# Side-chain changes in a minibinder against a bacterial DUF721 domain-containing protein

Target, a DUF721 domain-containing protein: MKKLSNVLLELPLRRFFILPIAWNKIVGKEVARFAHVTYYKDGVLYIGVPAAVWANELSTHSPKIIEEMSKETGIPITEIRFRVYPFYIREEKELNLDELTEEDKKYIDSIVANVKYERIRESLFKIIGYHILRTRHGI

Starting binder: MTKEERKEETVRSALRIAIAAHAIHQGRDVDEFLKGFDSDPEEFLEEHFNELEEIFEDLGEDLLAFLDQ

The predicted pose of the binder on its target:
Amino acid sequence: MKKLSNVLLELPLRRFFILPIAWNKIVGKEVARFAHVTYYKDGVLYIGVPAAVWANELSTHSPKIIEEMSKETGIPITEIRFRVYPFYIREEKELNLDELTEEDKKYIDSIVANVKYERIRESLFKIIGYHILRTRHGI
Amino acid sequence: MTKEERKEETVRSALRIAIAAHAIHQGRDVDEFLKGFDSDPEEFLEEHFNELEEIFEDLGEDLLAFLDQ
């Protein structure tokens, strides 16, 4: 009776991305836009929210969320704590990867060249591309 | 080296690249920042979890898909 989660505990880096992914799946994308995993320690899952009203609303669902998160991840979760993170409304300009020059693309390709798995390489390309554009726009 | 060890190494390398890009954007000393990751990846990721959340969201599904092959 080994859950997939027991395998995840044997690959310790995996837990850092399985928790946010499971959270998004369980609470749905509307909630996940405003409430996200910030920390986990000793059975306590910490969720950042923009204001106390979110914490109050989500806390009424905590027992169900705990049950579903524990099943999905196999990580022992006994409590969810909500933190009001510095609430800020950012109006980010939409960044378009088409702004990358051919030199930019060659540079990024050289950085990710050794990543053999195409899905990971493509995601890294986008991540690096957006960072380049953010730096150019001063953001 | 086992298949699982190679997979973990691939995951660590991908995270390292993404963390480096983050550090460059923040104007940090990339080599100094990455020393923490290279020395103790779990402790580093725990310490910087909130700061690196975007990386986990952007890359996590692809990393999990790779690990499950």
């Amino acid at each position: 009776m080994k859950k997939l989660s027991n395998v995840l505990l044997e690959l310790p880096l995996r837990r850092f991305f399985i928790l946010p992914i499971a959270w998004n799946k369980i609470v749905g994308k509307e909630v996940a836009r405003f409430a996200h995993v910030t920390y986990y320690k000793d059975g306590v899952l910490y969720i950042g929210v923009p204001a106390a009203v979110w914490a109050n609303e989500l806390s009424t669902h905590s027992p169900k969320i705990i049950e579903e998160m524990s099943k999905e991840t196999g990580i022992p979760i006994t409590e969810i704590r909500f933190r009001v993170y510095p609430f800020y409304i950012r109006e980010e300009k939409e960044l378009n990867l088409d702004e990358l020059t051919e030199e930019d693309k060659k540079y990024i390709d050289s950085i990710v060249a050794n990543v053999k798995y195409e899905r990971i390489r493509e995601s890294l390309f986008k991540i690096i591309g957006y960072h380049i554009l953010r730096t150019r726009h001063g953001i | 080296m086992t298949k699982e060890e190679r997979k973990e190494e691939t995951v660590r390398s991908a995270l390292r690249i993404a963390i480096a890009a983050h550090a460059i954007h923040q104007g940090r000393d990339v080599d100094e920042f990455l020393k923490g990751f290279d020395s103790d990846p779990e402790e580093f990721l725990e310490e910087h979890f909130n700061e690196l959340e975007e990386i986990f969201e952007d890359l996590g599904e692809d990393l999990l898909a790779f690990l499950d092959q």

All structures and outcomes below were computed, and none was tested experimentally.

## N50->Y/L63->R

Predicted binding of N50->Y/L63->R was far weaker than that of the starting binder, which remained the reference. Binder N50 had rested against target T38, and L63 against target F17 and I120. The mutant could not be placed reliably, so its contacts were unknown. A charge among nonpolar groups was a plausible cause, although the bulky tyrosine may have contributed.

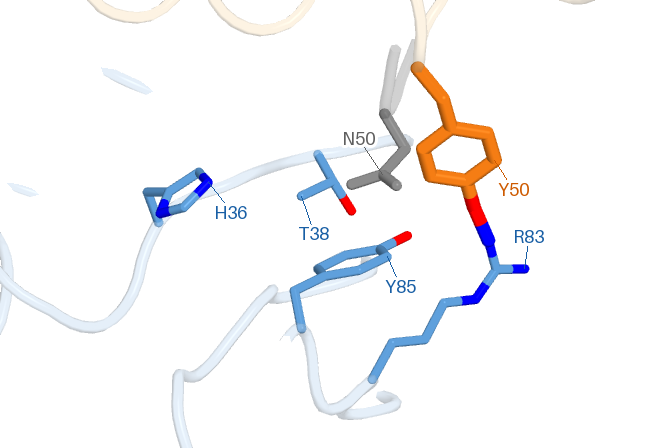
N50->Y near target H36, T38 and Y85, with the old side chain gray, the new one orange and target residues blue. The close-ups each come from a single predicted structure, whose polar contacts are dashed; the text counts only contacts that most of the models share.

## L15->M/L63->Q

L15->M/L63->Q was predicted to be strongly deleterious and was discarded. Binder L15 had only grazed target L13, whereas L63 had lain against target F17 and I120. Again no dependable complex emerged. Both mutants had made position 63 polar, suggesting that its hydrophobic surroundings disfavored such groups.

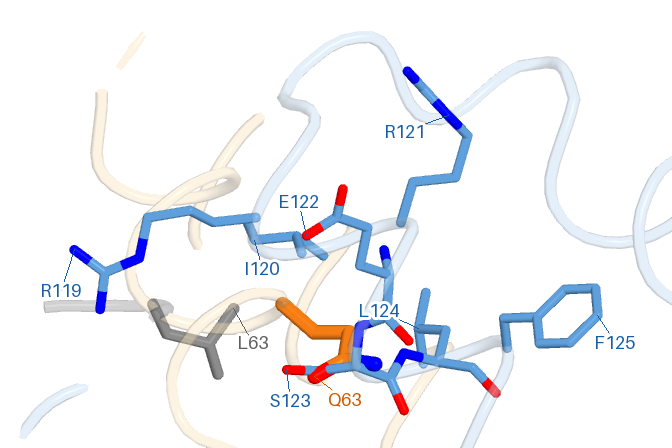
L63->Q, overlaid on the reference pose, near target I120, S123 and L124.

## E57->L/D58->E

E57->L/D58->E was expected to enhance affinity greatly and became the reference. Binder E57 had scarcely reached target N24, but leucine settled against target P20 and I21, and binder F56 also gained contact with that proline. Position 58 met target I127 with either acid. The new hydrophobic packing was the likelier source of the gain, though the changes were not separated.

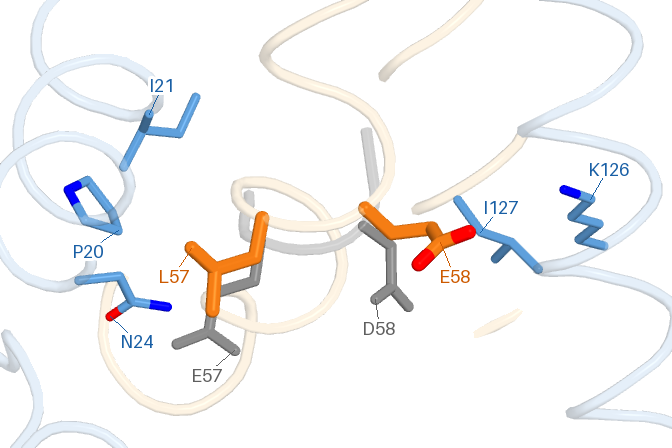
E57->L/D58->E with target P20, I21, N24 and I127.

## A18->W/H22->S

A18->W/H22->S had much weaker predicted binding and was not kept. Binder A18 had touched target I127, and tryptophan additionally reached target F16 and F17. Serine gave up the marginal contact of binder H22 with target H131. Binder E46 also separated from target F16, so the large indole may have disturbed neighboring packing despite adding contacts of its own.

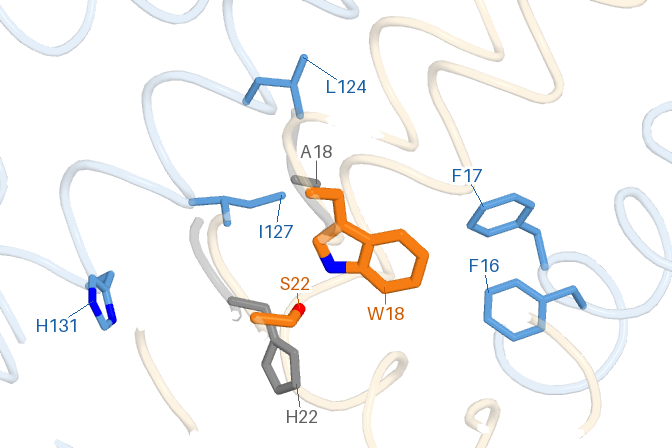
A18->W/H22->S with target F16, F17, I127 and H131.

## H25->Y/F49->M

A large loss of affinity was predicted for H25->Y/F49->M, leaving the reference unchanged. Tyrosine stayed against target H131 and R134 but lacked the histidine's hydrogen bond to target T135. Methionine retained target F16, T38 and Y39 while losing target P20 and V37. A flexible chain probably covered this patch less fully than a phenyl ring, although either change could have been costly.

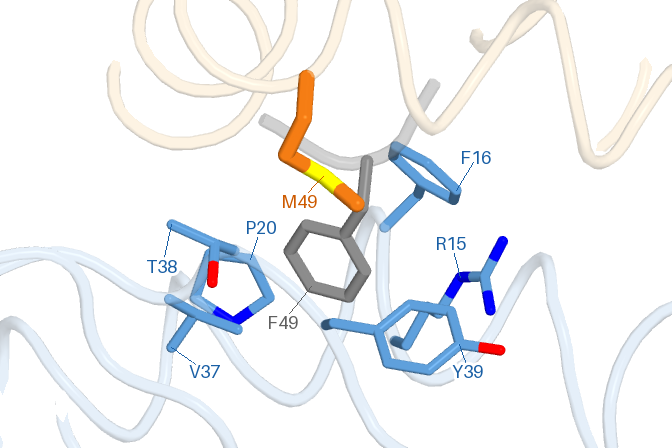
F49->M with target F16, P20, V37, T38 and Y39.

## E58->Q/L64->A

E58->Q/L64->A was predicted to be neutral and was not adopted. Glutamine lay against target I127 as glutamate had. Binder L64 had contacted target R14, F17 and I18, while alanine only brushed the latter two. Unless the changes offset each other, neither the charge at 58 nor the bulk at 64 contributed much.

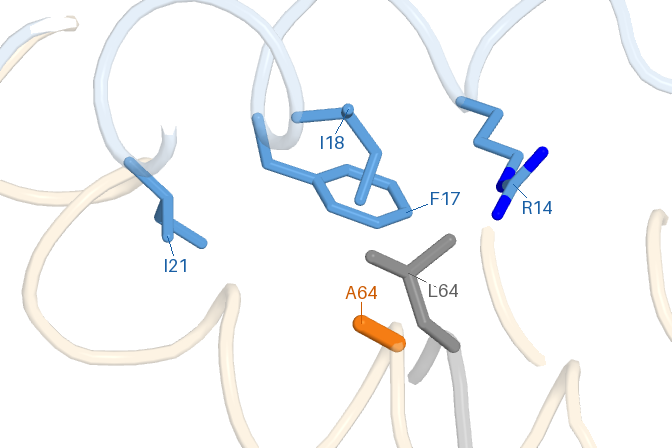
L64->A with target R14, F17, I18 and I21.

## L63->A

Predicted binding was stronger with L63->A, which was carried forward. Alanine kept the leucine's contact with target F17 and relinquished target I120. Elsewhere, binder E8 came against target L11 and P12 and hydrogen-bonded to the backbone of target L13. The smaller side chain may have let the binder seat better without bringing a polar group to this hydrophobic surface.

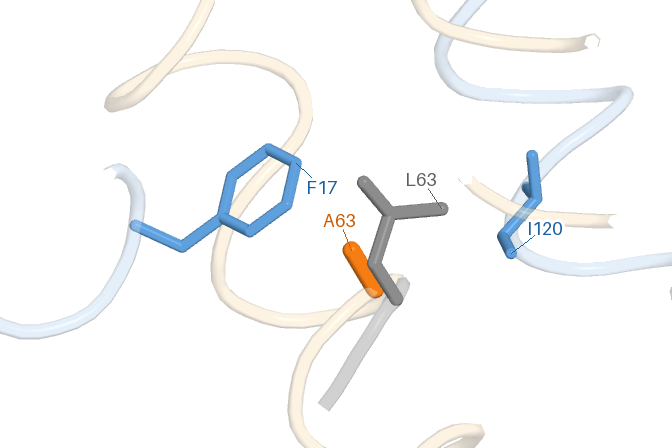
L63->A with target F17 and I120.

## F49->S/L57->N

F49->S/L57->N was expected to reduce affinity sharply and was rejected. Binder F49 had covered target F16, P20, V37 and T38, and L57 had adjoined it on target P20 and I21. The mutant had no trustworthy bound arrangement. Two small polar residues presumably could not replace the hydrophobic burial around the target proline.

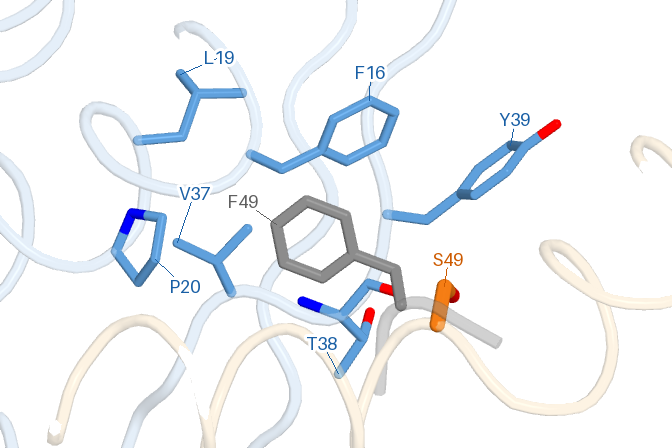
F49->S, overlaid on the reference pose, with target F16, P20, V37 and T38.

## A18->L/E46->R

The A18->L/E46->R mutant was predicted to be highly deleterious and was dropped. Arginine still touched target F16, but the salt bridge from binder E46 to target R15 was gone. Leucine added target L124 to the alanine's contact with target I127, while binder I17 lost its hold on target L124. Charge reversal and crowding were both plausible causes, the latter consistent with the earlier tryptophan at position 18.

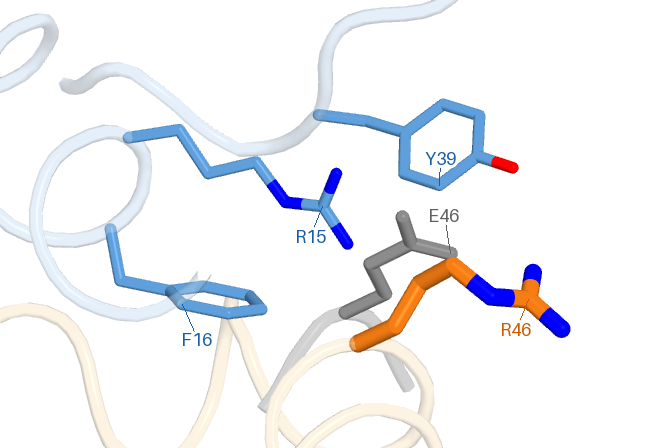
E46->R with target R15, F16 and Y39.

## E53->R/L57->E

E53->R/L57->E weakened predicted binding, so the reference stood. Arginine remained on target H36 but lost the glutamate's salt bridge to target R90 and its contact with target P20. Restoring glutamate at binder position 57 traded packing against target P20 and I21 for a glancing contact with target N24. This supported a role for binder L57 without isolating it.

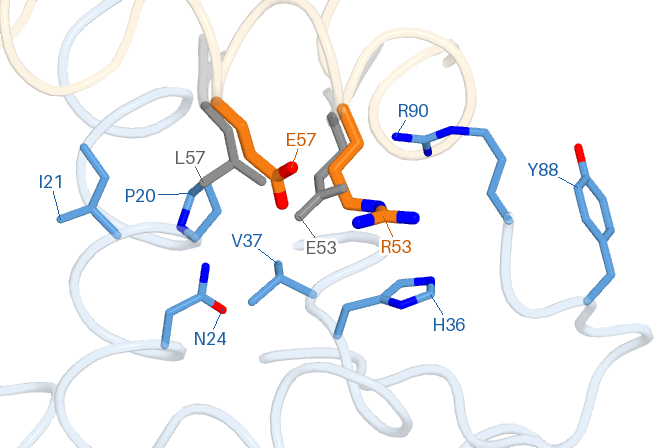
E53->R/L57->E with target P20, I21, N24, H36 and R90.

## A21->G/D62->Y

Expected affinity fell steeply with A21->G/D62->Y, which was set aside. Binder D62 had formed a salt bridge with target R119, hydrogen-bonded to target S123 and touched target I120. Tyrosine merely leaned on target R119. Glycine loosened the contact of binder A21 with target H131 and may also have destabilized the first helix.

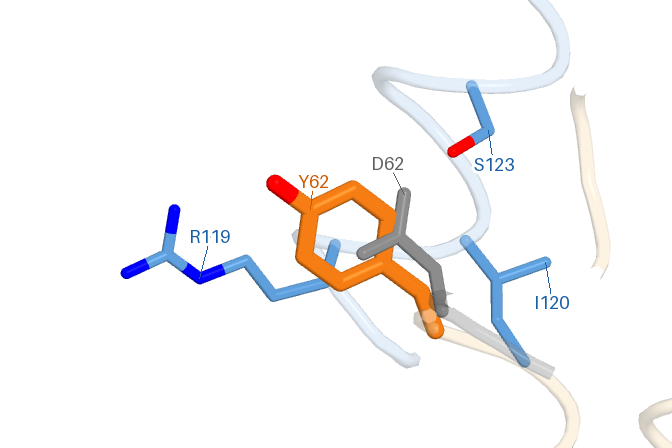
D62->Y with target R119, I120 and S123.

## F49->I/F66->E

For F49->I/F66->E, predicted binding was far weaker, and neither change was retained. Binder F49 had occupied the patch around target F16 and P20, and F66 had lain against target Y117 and I120. The mutant's position on the target was uncertain. Removing aromatic rings from two separate patches, and putting a charge at one, probably sacrificed too much nonpolar packing.

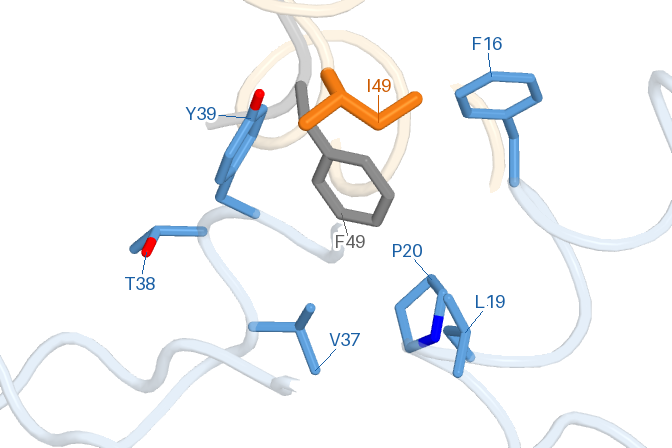
F49->I, overlaid on the reference pose, with target F16, P20, V37 and T38.

## E46->D/E53->R

E46->D/E53->R was predicted to be beneficial and became the reference. The shorter aspartate preserved the salt bridge to target R15 and the contact with target F16, and added target Y39. Arginine stayed on target H36 but left target P20 and replaced a salt bridge to target R90 with a close approach of like charges. The contacts thus offered no reason for arginine to help, making aspartate the more plausible, though unproven, contributor.

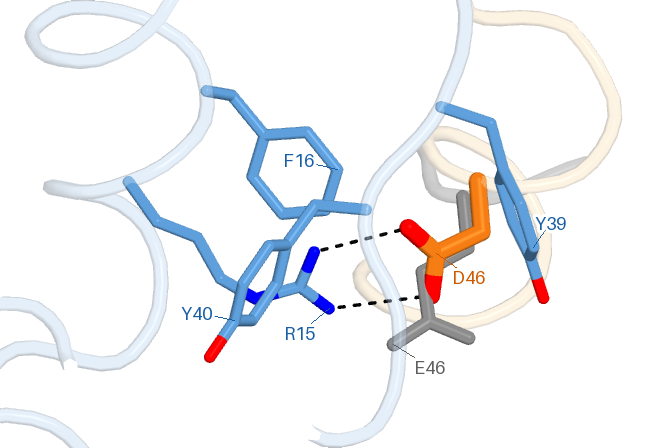
E46->D with target R15, F16, Y39 and Y40.

## A65->Q/L67->A

A65->Q/L67->A was expected to reduce affinity greatly and was discarded. Binder A65 had only skimmed target Y117 and R119, while L67 had rested on target R14. No reliable complex was obtained. Leucine may have usefully covered the arginine's aliphatic stem, but these modest contacts did not explain so large a loss.

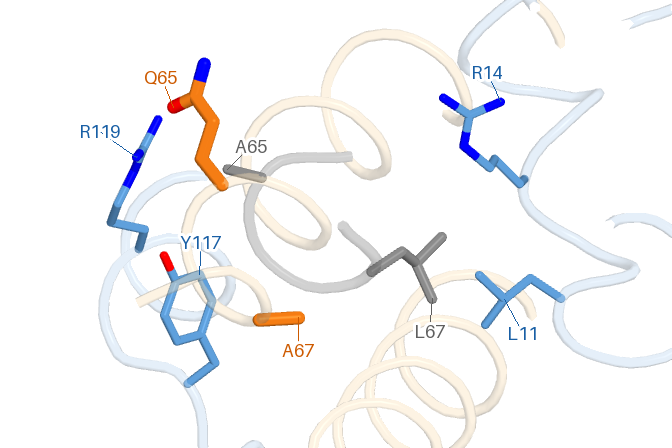
A65->Q/L67->A, overlaid on the reference pose, with target L11, R14, Y117 and R119.

## F49->I/R53->M

F49->I/R53->M gave much weaker predicted binding and was not kept. Binder F49 had spanned target F16, P20, V37 and T38, and R53 had touched target H36. The mutant's contacts could not be assigned with confidence. Any relief of repulsion from target R90 was apparently outweighed, perhaps because branched isoleucine was a poor substitute for the flat ring.

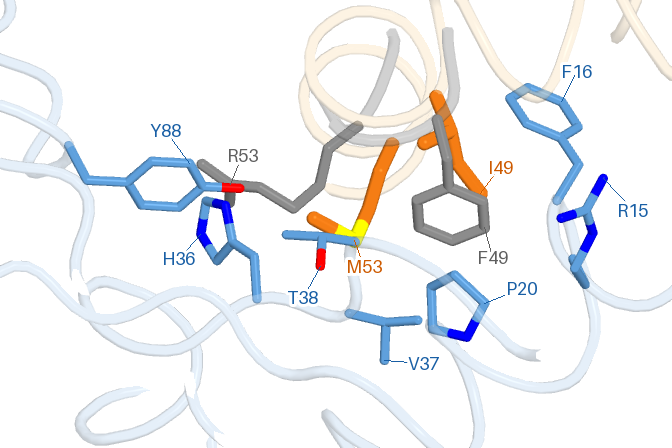
F49->I/R53->M with target F16, P20, H36, V37 and T38.

## V11->A/R12->K

V11->A/R12->K was predicted to be deleterious, and the reference was retained. Binder V11 had packed against target F17, whereas alanine only grazed target L13. Lysine engaged target L13 more fully than arginine had, but this seemingly did not make up for the lost hydrophobic contact.

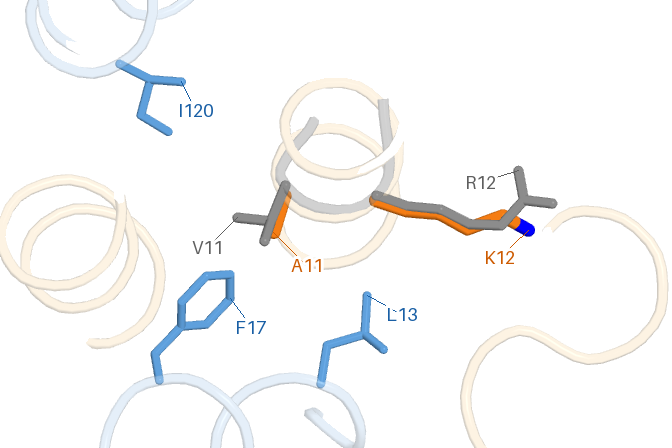
V11->A/R12->K with target L13, F17 and I120.

## V11->M/L45->H

Predicted binding was far weaker for V11->M/L45->H, which was rejected. Binder V11 and L45 had contacted target F17 and F16, respectively, and the mutant found no convincing placement. A longer chain at 11 or a polar ring at 45 may have spoiled the fit around these adjacent phenylalanines.

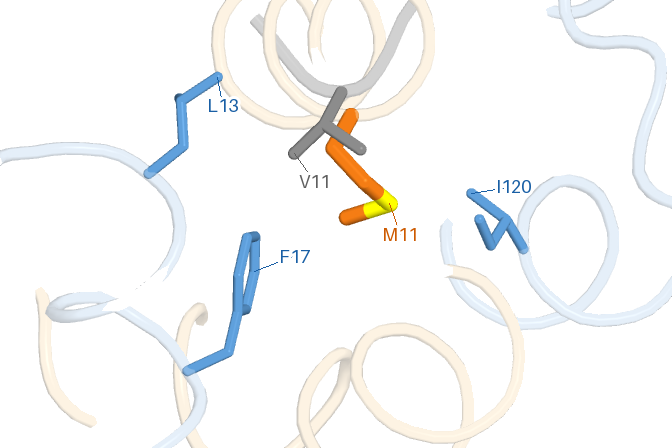
V11->M with target L13, F17 and I120.

## E46->D/E53->R/E57->L/D58->E/L63->A

The best design combined these five changes, and its predicted binding was far stronger than that of the starting binder. Its interface was modelled with confidence.

Final binder: MTKEERKEETVRSALRIAIAAHAIHQGRDVDEFLKGFDSDPEEFLDEHFNELREIFLELGEDALAFLDQ

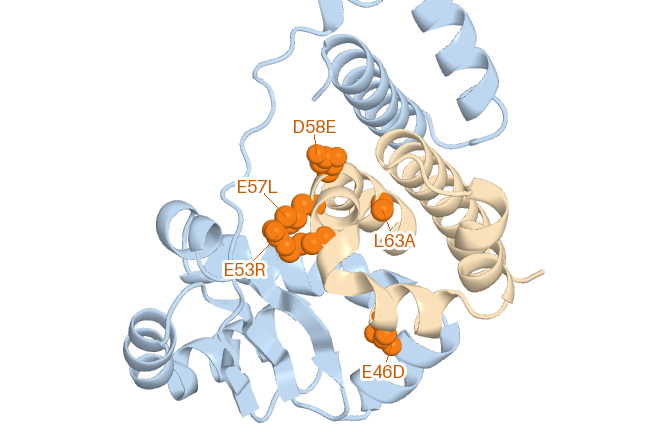
The final complex, with the target pale blue, the binder pale orange and side chains differing from the start as orange spheres.

The predictions favored hydrophobic coverage of target F16, F17, P20 and I21, supplied chiefly by binder V11, L45, F49, F56 and L57. Phenylalanine at 49 and leucine at 57 had the most consistent support, although both were examined only in double mutants. Binder I17, L59 and F66 covered further nonpolar surface on target Y117, I120, L124 and I127. Around these patches, the favored designs kept acids at binder positions 46 and 62, opposite target R15 and R119, and a histidine at 25 hydrogen-bonded to target T135.

Larger side chains were not always preferred. Alanine outperformed leucine at binder position 63, the only change tested alone, and both mutants enlarging A18 fared poorly. Binder positions 58 and 64 appeared tolerant. The predictions argued against replacing binder F49, resizing V11, shortening L67, removing the negative charge at 46 or 62, or placing polar side chains at 45, 57, 63 or 66.